# Fitting an antibody Fv to a basic surface of cytochrome b5

This site on Tolypocladium cytochrome b5 poses a problem of mixed chemistry. Lysines and an arginine lie among aromatic and aliphatic side chains, so a binder must balance pairing charges, which are costly to strip of water, against covering nonpolar surface.

Target: MRATMSKKFSTADVAPHRDDANGYWLIIENDVYDISSFMSEHPGGDKVLKRFAGKNATKAFWKYHSESVLKRYGAKYKIGEVGEAAKL

Starting Fv: VH: QVQLVQSGGEVKKPGASVKVSCKASGYNIKKHPMSWVRQAPGQGLEWMGWILPIYENTKYAQKVQGRVSMTIDTHTSTANMELRSLRSDDTAVYYCAKHDDDDDYGGDIHGMDVWGQGTTVTVSS VL: DVVMTQSPLSLPVTLGQPASISCRSSQSLLDDDGDDDLSWFQQRPGQSPRRLIYKASNRDSGVPDRFSGSGSGTDFTLKISRVEAEDVGVYYCMQDDDVPPTFGGGTKVEIK

This is the structural model for those sequences.
């Protein structure tokens, strides 16, 4: 029985998303976030976000943030999860 | 000249509270994380917690969770650590320590680069 | 919590001879930038700790070049190429890759 599935991205799909041209994406836990529209509003500035853009930021995220940050803001920026898209 | 100057030593009875202050100069206290580390007589270093002012986040070591509060007063450039319900095994030297990072918080953190001189807290009946 | 294990616990050393202190972590300290989040501190008798090394191998400003850090992942070493009298004290490694930051148990360096 098939359930509705979220969009899947490999780490290679996420990696180029670390500049203005490609947008800024992060992996936190197993989820992928497009934070391009959040860059100028992040309280810690955009430099730390650029450092982790295109990468798995899970450790850094939990070092600085409480669980409530994902609960409060995560749904707005989440675009999918880590995984491999099925091939033919 | 980055400098951390702590309040003077204190003698307390079990069950009391102590507040240790740490005045920062030479940098913006709001920009860098501040840790508190203690050292019981003849013992090693034990991290107690930190405050990250710009993210409005504190984290405390499990051993002191529920008994400790850490705050920053940006107008006086002073960090404060309060430890409540003191026990004899809270006897220690308490240090504040600034974390080094690049030019913003959440950047590349290099550990505790500047330490206060320490504040001796003695808990005895 | 990440466990930091130092050896030896006590290190008597002859003036002018090298000293080597080992630190092992219970998990890799390699962060997302490829840096090892390991620092070394010196605590001279009666003094506050002083950072010597950050990110495993970077010497702080004002730290003599006889101090060097090396290693990666889980195994790290602090070396003093020629021990001097002022090097007496306790040396601690610390990781801050994961919360909570944790210290090793310390290595007491003494002149014999």
């Amino acid at each position: 029985m098939r359930a509705t599935m979220s969009k899947k991205f490999s780490t290679a799909d996420v990696a180029p998303h670390r500049d203005d041209a490609n947008g800024y994406w992060l992996i936190i836990e197993n989820d992928v976030y497009d934070i391009s529209s959040f860059m100028s509003e992040h309280p810690g500035g955009d430099k730390v976000l650029k450092r982790f853009a295109g990468k798995n930021a899970t450790k850094a995220f939990w070092k600085y943030h409480s669980e409530s940050v994902l609960k409060r803001y995560g749904a707005k920026y989440k675009i999918g999860e880590v995984g491999e898209a099925a091939k033919l | 000249q980055v400098q951390l100057v702590q309040s003077g030593g204190e003698v307390k009875k079990p069950g009391a509270s102590v507040k240790v202050s740490c005045k920062a100069s030479g940098y913006n206290i709001k920009k860098h994380p501040m840790s508190w580390v203690r050292q019981a007589p003849g013992q090693g270093l034990e991290w107690m917690g930190w405050i990250l002012p710009i993210y409005e986040n504190t984290k405390y070591a499990q051993k002191v969770q529920g008994r400790v509060s850490m705050t920053i007063d940006t107008h006086t450039s002073t960090a404060n650590m309060e430890l409540r319900s003191l026990r004899s095994d809270d006897t220690a030297v308490y240090y504040c320590a600034k974390h080094d990072d690049d030019d913003d918080y959440g950047g590349d953190i290099h550990g505790m680069d500047v330490w206060g001189q320490g504040t001796t807290v003695t808990v005895s009946s | 919590d990440v466990v930091m294990t130092q050896s030896p616990l006590s290190l008597p050393v002859t003036l002018g001879q090298p000293a080597s202190i080992s630190c092992r972590s219970s998990q890799s300290l390699l962060d997302d930038d490829g840096d090892d989040d390991l620092s070394w501190f010196q605590q001279r008798p009666g003094q506050s700790p002083r950072r010597l090394i950050y990110k495993a191998s970077n010497r702080d400003s004002g730290v003599p070049d006889r101090f060097s850090g090396s290693g990666s992942g889980t195994d790290f070493t602090l070396k003093i190429s020629r021990v001097e009298a002022e090097d007496v004290g306790v040396y601690y490694c610390m990781q801050d890759d994961d919360v909570p930051p944790t210290f090793g148990g310390g290595t007491k360096v003494e002149i014999k």

Residues are numbered sequentially along each chain, without an antibody numbering scheme. Every structure and outcome here is computed, and none is measured.

At the start, heavy-chain Tyr55 rests against target His42, Gly44, Tyr64 and His65, and heavy-chain Leu52 and Ile109 also meet Tyr64. Aspartates from the two antibody chains pair with target Lys47, Arg51, Lys55 and Lys59. Each candidate is made from the current lead and compared with it.

1. The heavy-chain D103P variant, set against the starting design, is predicted to be an equivalent binder. Asp103 forms a salt bridge with target Lys47, whereas proline makes no lasting contact, which suggests that this ion pair contributes little. The starting design remains the lead.

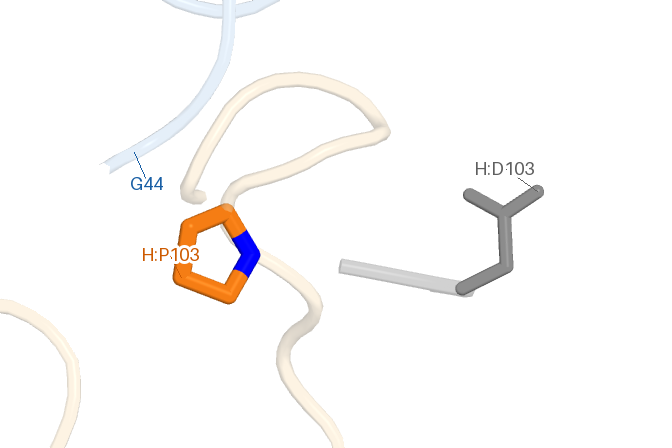
Heavy-chain D103P near target Gly44, with the old binder laid onto the new pose, the old side chain gray, the new one orange and the target blue. Dashes in these pictures mark polar contacts in a single prediction; some don't hold up in repeat predictions, and the text doesn't count them.

2. Heavy-chain N57T + I109F with light-chain D33I can be called a predicted winner. Thr57 keeps the hydrogen bond to the backbone of target Tyr64 and adds packing against Tyr64 and His65. Phe109 gains a backbone hydrogen bond to Tyr64, which heavy-chain Trp50 now touches too. Ile33 gives up salt bridges to target Arg51 and Lys55 and lies against Arg51 and Phe52. Added packing plausibly outweighs the lost ion pairs, although no substitution is isolated. All three are carried forward.

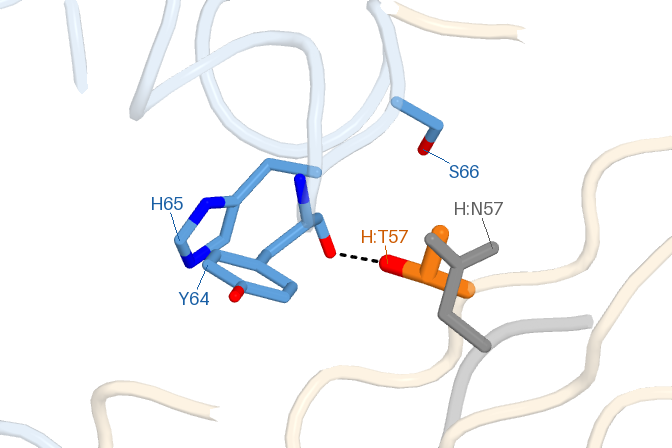
Heavy-chain N57T beside target Tyr64, His65 and Ser66.

3. Once heavy-chain L52W + Y55P + G106Y is in the sequence, affinity is expected to be far lower. In the lead, Leu52 touches target Tyr64, Tyr55 spans target His42, Pro43, Gly44, Tyr64 and His65, and Gly106 bonds backbone to backbone with target Val48. The candidate cannot be placed reliably, so losing the ring and crowding its neighbors are only possible causes.

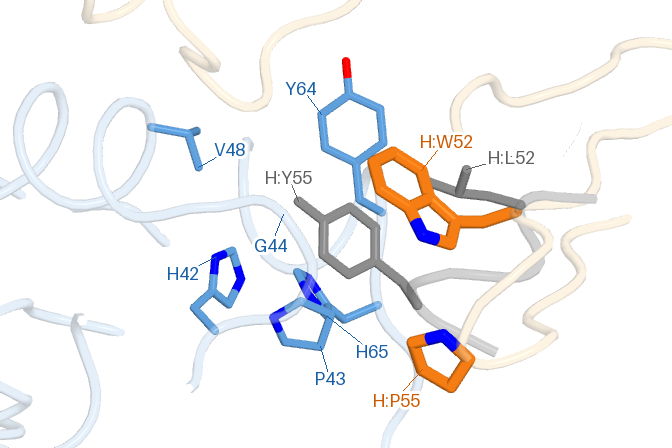
Heavy-chain Y55P and L52W laid onto the earlier pose, near target His42, Pro43, Tyr64 and His65.

4. Heavy-chain I54S + Y55K with light-chain D98Y appears highly detrimental to predicted binding. Ile54 had rested on target Pro43 beside Tyr55, while Asp98 only grazed target Lys59. Again no dependable pose emerges, and replacement of Tyr55 is the feature shared with the previous candidate.

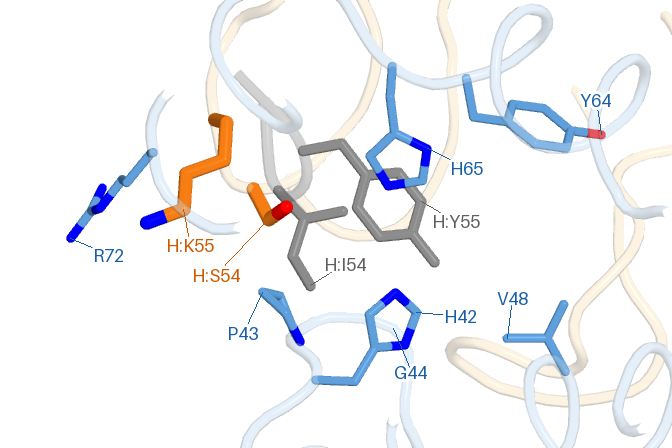
Heavy-chain Y55K and I54S laid onto the earlier pose, near target His42, Pro43, Tyr64 and His65.

5. According to the model, heavy-chain D104E likely has no effect on binding. Neither acid holds a contact with the target, so the extra methylene presumably matters little. Elsewhere, light-chain Asp32 gains contact with target Phe52 and heavy-chain Thr57 loses target His65. The lead is unchanged.

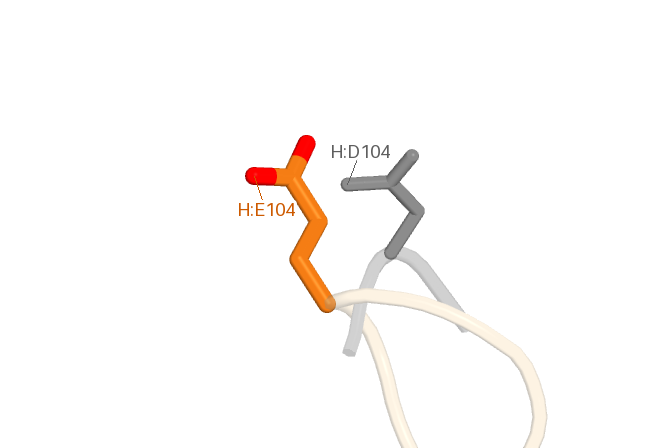
Heavy-chain D104E, with no target residue close enough to draw.

6. When heavy-chain Y55R is applied, modelled binding should weaken sharply. The tyrosine had bridged target His42, Pro43 and Gly44 on one side and Tyr64 and His65 on the other; with arginine, the complex has no trustworthy arrangement. This substitution isolates position 55. A flexible cation is probably a poor replacement for a flat ring among these cyclic side chains, particularly on a basic surface.

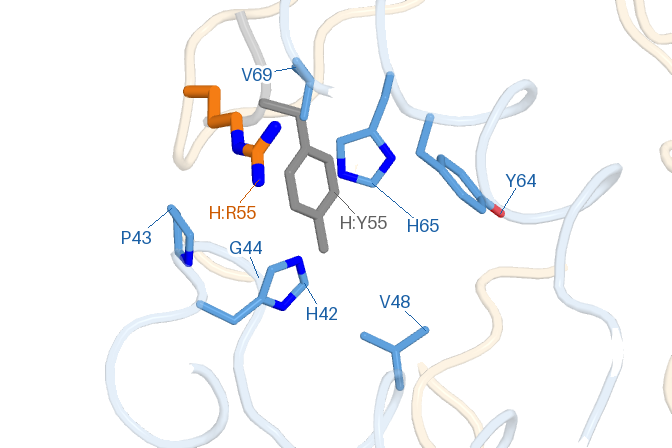
Heavy-chain Y55R among target His42, Pro43, Gly44, Tyr64 and His65.

7. The variant with heavy-chain Y55F + Y105F and light-chain D97E, set against the current lead, is a weaker predicted binder. Phe55 keeps most of the tyrosine's contacts but loses target Pro43. Tyr105 had leaned on target Arg51, whereas Phe105 merely brushes target Gly44, Lys47 and Val48. Glu97 preserves the salt bridge to target Lys59. Either missing hydroxyl may matter, but the effects cannot be separated.

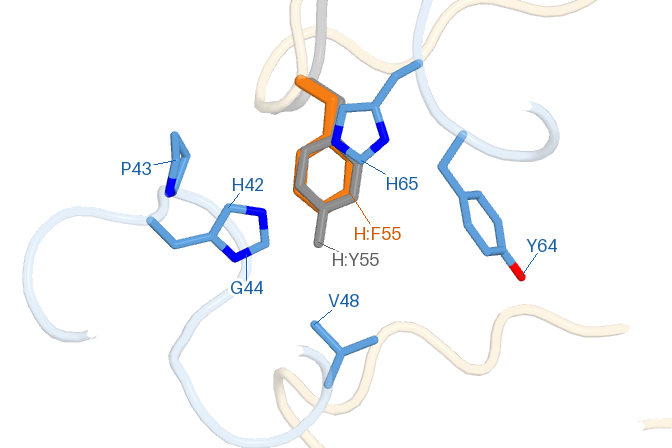
Heavy-chain Y55F among target His42, Pro43, Gly44, Tyr64 and His65.

8. Heavy-chain L52I counts as a winner for predicted binding. Both isomers lie against target Tyr64, and the gains appear elsewhere: heavy-chain Tyr105 reaches target Lys47, heavy-chain Asp108 meets Tyr64, and the backbone of heavy-chain Phe109 bonds to target Lys63. Branching closer to the backbone may help the neighboring loop settle. Ile52 joins the lead.

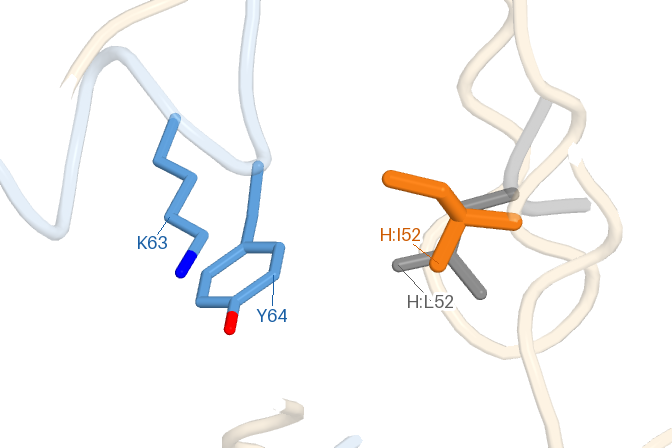
Heavy-chain L52I beside target Lys63 and Tyr64.

9. Once heavy-chain I54T + G107N and light-chain D96S are in place, affinity is expected to be about the same. Where the old residues made glancing contact, Thr54 settles on target Pro43, and Asn107 touches target Val48 and bonds to the backbone of target Gly44. Ser96 keeps the backbone hydrogen bond to target Lys63. Losses elsewhere, including a salt bridge from heavy-chain Asp102 to target Arg51, may offset the gains. None is retained.

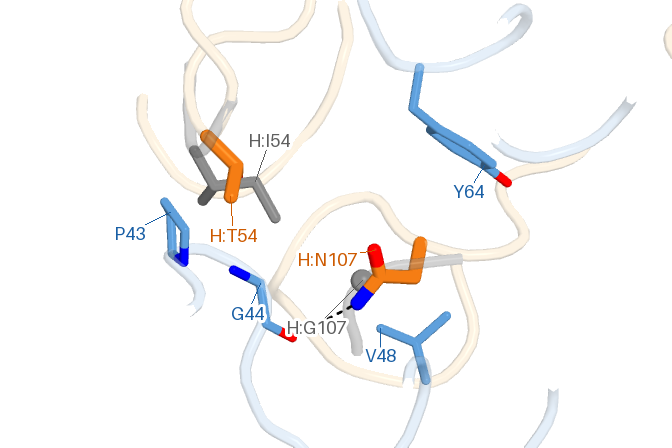
Heavy-chain G107N and I54T near target Pro43, Gly44, Val48 and Tyr64.

10. Heavy-chain I54Y + Y55F + G106A appears strongly detrimental to computed binding. Tyr54 lies on target Gly44, which Ile54 only skimmed, and Phe55 retains the tyrosine's partners. Ala106 loses the glycine's faint contact with target Gly44 and Val48. Heavy-chain Thr57, Asp102 and Tyr105 lose interactions with target Tyr64, Arg51 and Lys47, respectively. Added bulk may shift the loops, but the local contacts do not explain so large a decline.

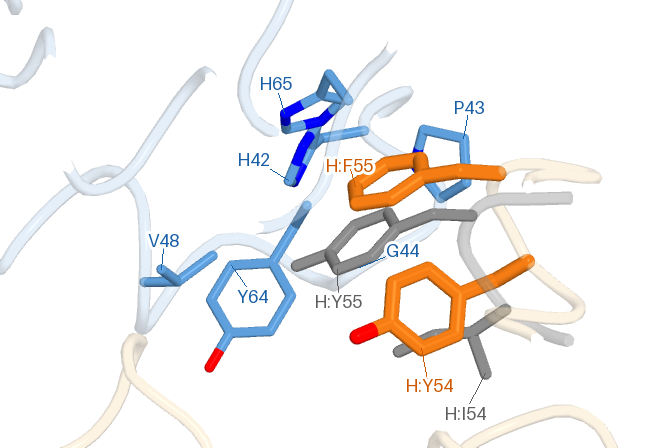
Heavy-chain Y55F and I54Y near target His42, Pro43, Gly44 and Tyr64.

11. From what the model says, heavy-chain D108I likely enhances binding. Asp108 had touched and hydrogen-bonded to target Tyr64; isoleucine instead covers target Val48. The backbones of heavy-chain Asp104 and light-chain Ile33 gain hydrogen bonds to target Lys47 and Arg51, respectively, while Arg51 loses its salt bridges to heavy-chain Asp102 and light-chain Asp35. A hydrocarbon apparently suits the valine's surroundings better than a carboxylate does. This candidate becomes the lead.

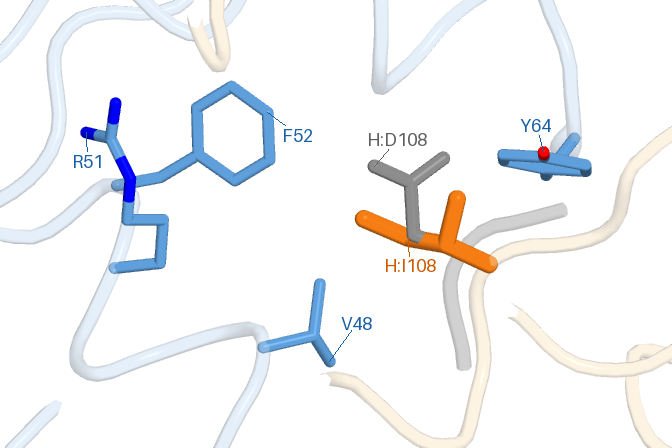
Heavy-chain D108I among target Val48, Arg51, Phe52 and Tyr64.

12. When heavy-chain Y55R and light-chain D32Y + D97G are applied, predicted binding weakens greatly. They remove the Tyr55 ring, replace Asp32 against target Phe52, and delete the carboxylate paired with target Lys59. No reliable complex results. Y55R alone was damaging earlier, so little can be concluded about the light-chain substitutions.

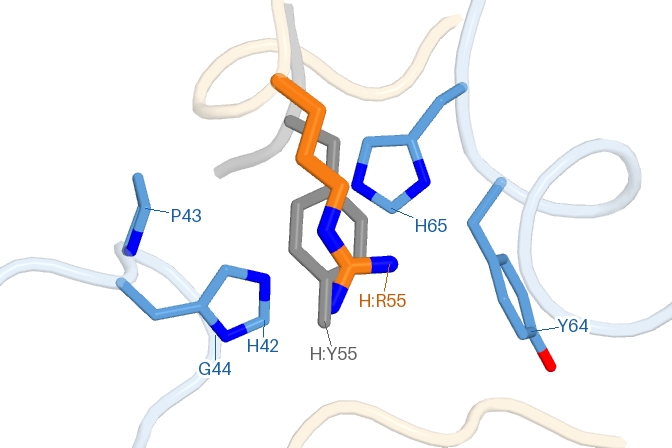
Heavy-chain Y55R beside target His42, Pro43, Gly44, Tyr64 and His65.

13. The variant with heavy-chain T57N + I108D and light-chain I33D, set against the current lead, is a far weaker predicted binder. All three restore starting residues. Asp108 and Asp33 form salt bridges to target Arg51 and Lys55, but surrender the isoleucines' packing on target Val48 and Phe52. Asn57 keeps its hydrogen bond to target Tyr64 without packing against it. Ion pairs again seem poor compensation for nonpolar contact.

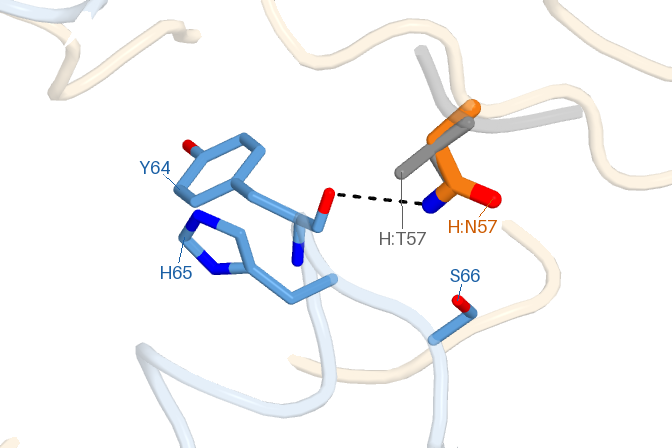
Heavy-chain T57N beside target Tyr64, His65 and Ser66.

14. Heavy-chain I108N can be called a loser for predicted binding. Asparagine leaves target Val48 and hydrogen-bonds to target Tyr64, and the backbone bonds to target Lys47 and Arg51 that arrived with Ile108 disappear. Since a neutral amide also falls short, isoleucine's advantage probably comes from its nonpolar shape and not merely from removing a charge.

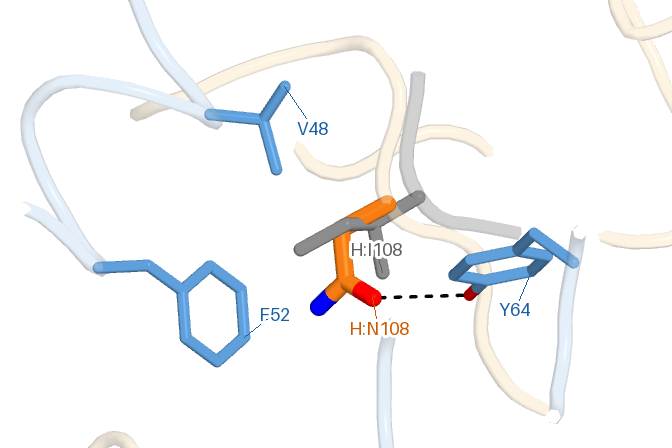
Heavy-chain I108N among target Val48, Phe52 and Tyr64.

15. Once heavy-chain P33A + D101I + D104E is in the sequence, affinity is expected to be higher. Positions 33 and 101 make no persistent target contact before or after, and Glu104 only brushes target Lys47, losing a backbone hydrogen bond. However, heavy-chain Tyr105, Ile108 and Phe109 gain packing on target Val48, Tyr64 and Lys63, respectively, while heavy-chain Trp50 leaves Tyr64. The benefit may be indirect, through the shape of CDR-H3, and cannot be assigned to one substitution. All three are carried forward.

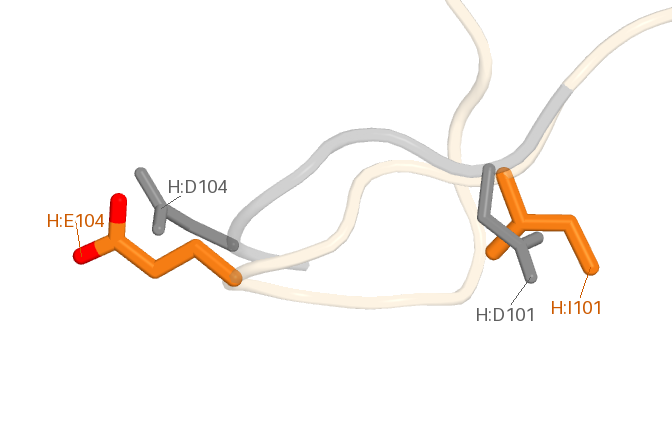
Heavy-chain D104E and D101I, with no target residue close enough to draw.

16. Light-chain V99Y appears inconsequential for predicted binding. Valine sits against target Lys63, whereas tyrosine just skims target Trp62 and Lys63. The larger ring seems tolerated without finding useful surface, and Val99 stays.

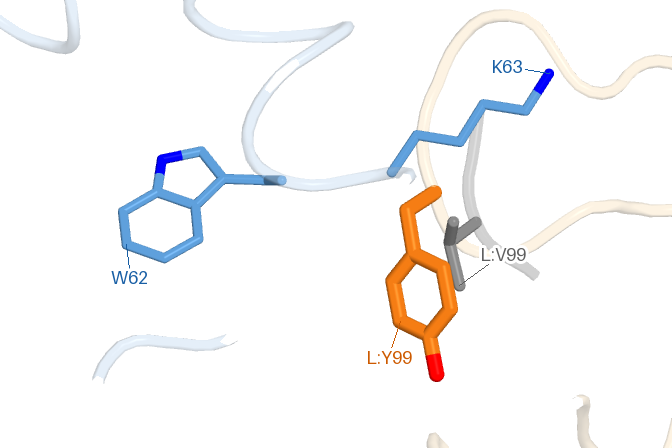
Light-chain V99Y beside target Trp62 and Lys63.

17. According to the model, heavy-chain Y105W + G106D with light-chain D97E likely diminishes binding severely. Tyr105 had packed against and hydrogen-bonded to target Val48 and Arg51; tryptophan lies on target Lys47 and Arg51 without those bonds. Asp106, like glycine, scarcely reaches target Gly44 and Val48, and Glu97 still pairs with target Lys59. Target Lys63 loses packing from heavy-chain Phe109 and its salt bridge to light-chain Asp96. A disturbed CDR-H3 is a plausible cause.

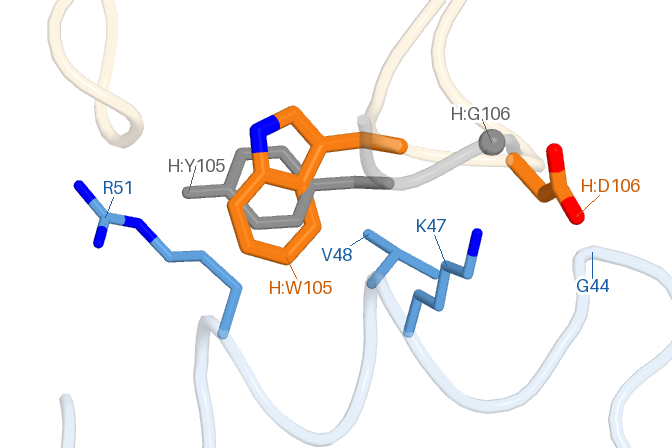
Heavy-chain Y105W and G106D near target Gly44, Lys47, Val48 and Arg51.

The best design is candidate 15, which is predicted to bind far better than the start. It carries heavy-chain P33A + L52I + N57T + D101I + D104E + D108I + I109F and light-chain D33I.

Final Fv: VH: QVQLVQSGGEVKKPGASVKVSCKASGYNIKKHAMSWVRQAPGQGLEWMGWIIPIYETTKYAQKVQGRVSMTIDTHTSTANMELRSLRSDDTAVYYCAKHDIDDEYGGIFHGMDVWGQGTTVTVSS VL: DVVMTQSPLSLPVTLGQPASISCRSSQSLLDDIGDDDLSWFQQRPGQSPRRLIYKASNRDSGVPDRFSGSGSGTDFTLKISRVEAEDVGVYYCMQDDDVPPTFGGGTKVEIK

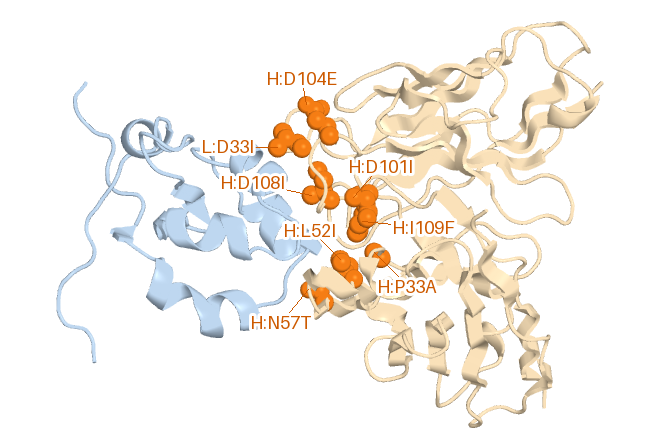
The whole final complex, with the target pale blue, the binder pale orange and side chains that differ from the start as orange spheres.

Despite this target's positive charges, the predictions favor covering its nonpolar surface around Tyr64, Val48 and Phe52. On the heavy chain, they favor Tyr55 spanning target His42, Pro43, Gly44, Tyr64 and His65, a beta-branched Ile52 against Tyr64, and a hydrophobic Ile108 against Val48 and Tyr64. Single substitutions support each choice. Heavy-chain Thr57 and Phe109 on Tyr64, heavy-chain Tyr105 on target Val48 and Arg51, and light-chain Ile33 on Arg51 and Phe52 are supported only in combinations. Acidic side chains still have a place, with light-chain Asp96 and Asp97 paired to target Lys63 and Lys59.

The predictions disfavor arginine at heavy-chain position 55, and every candidate lacking that tyrosine fares worse, even with phenylalanine. They also counsel caution in enlarging heavy-chain Gly106, although it is never changed alone. Finally, they disfavor aspartate or asparagine at heavy-chain position 108, and trading the packing on target Val48 and Phe52 for additional salt bridges.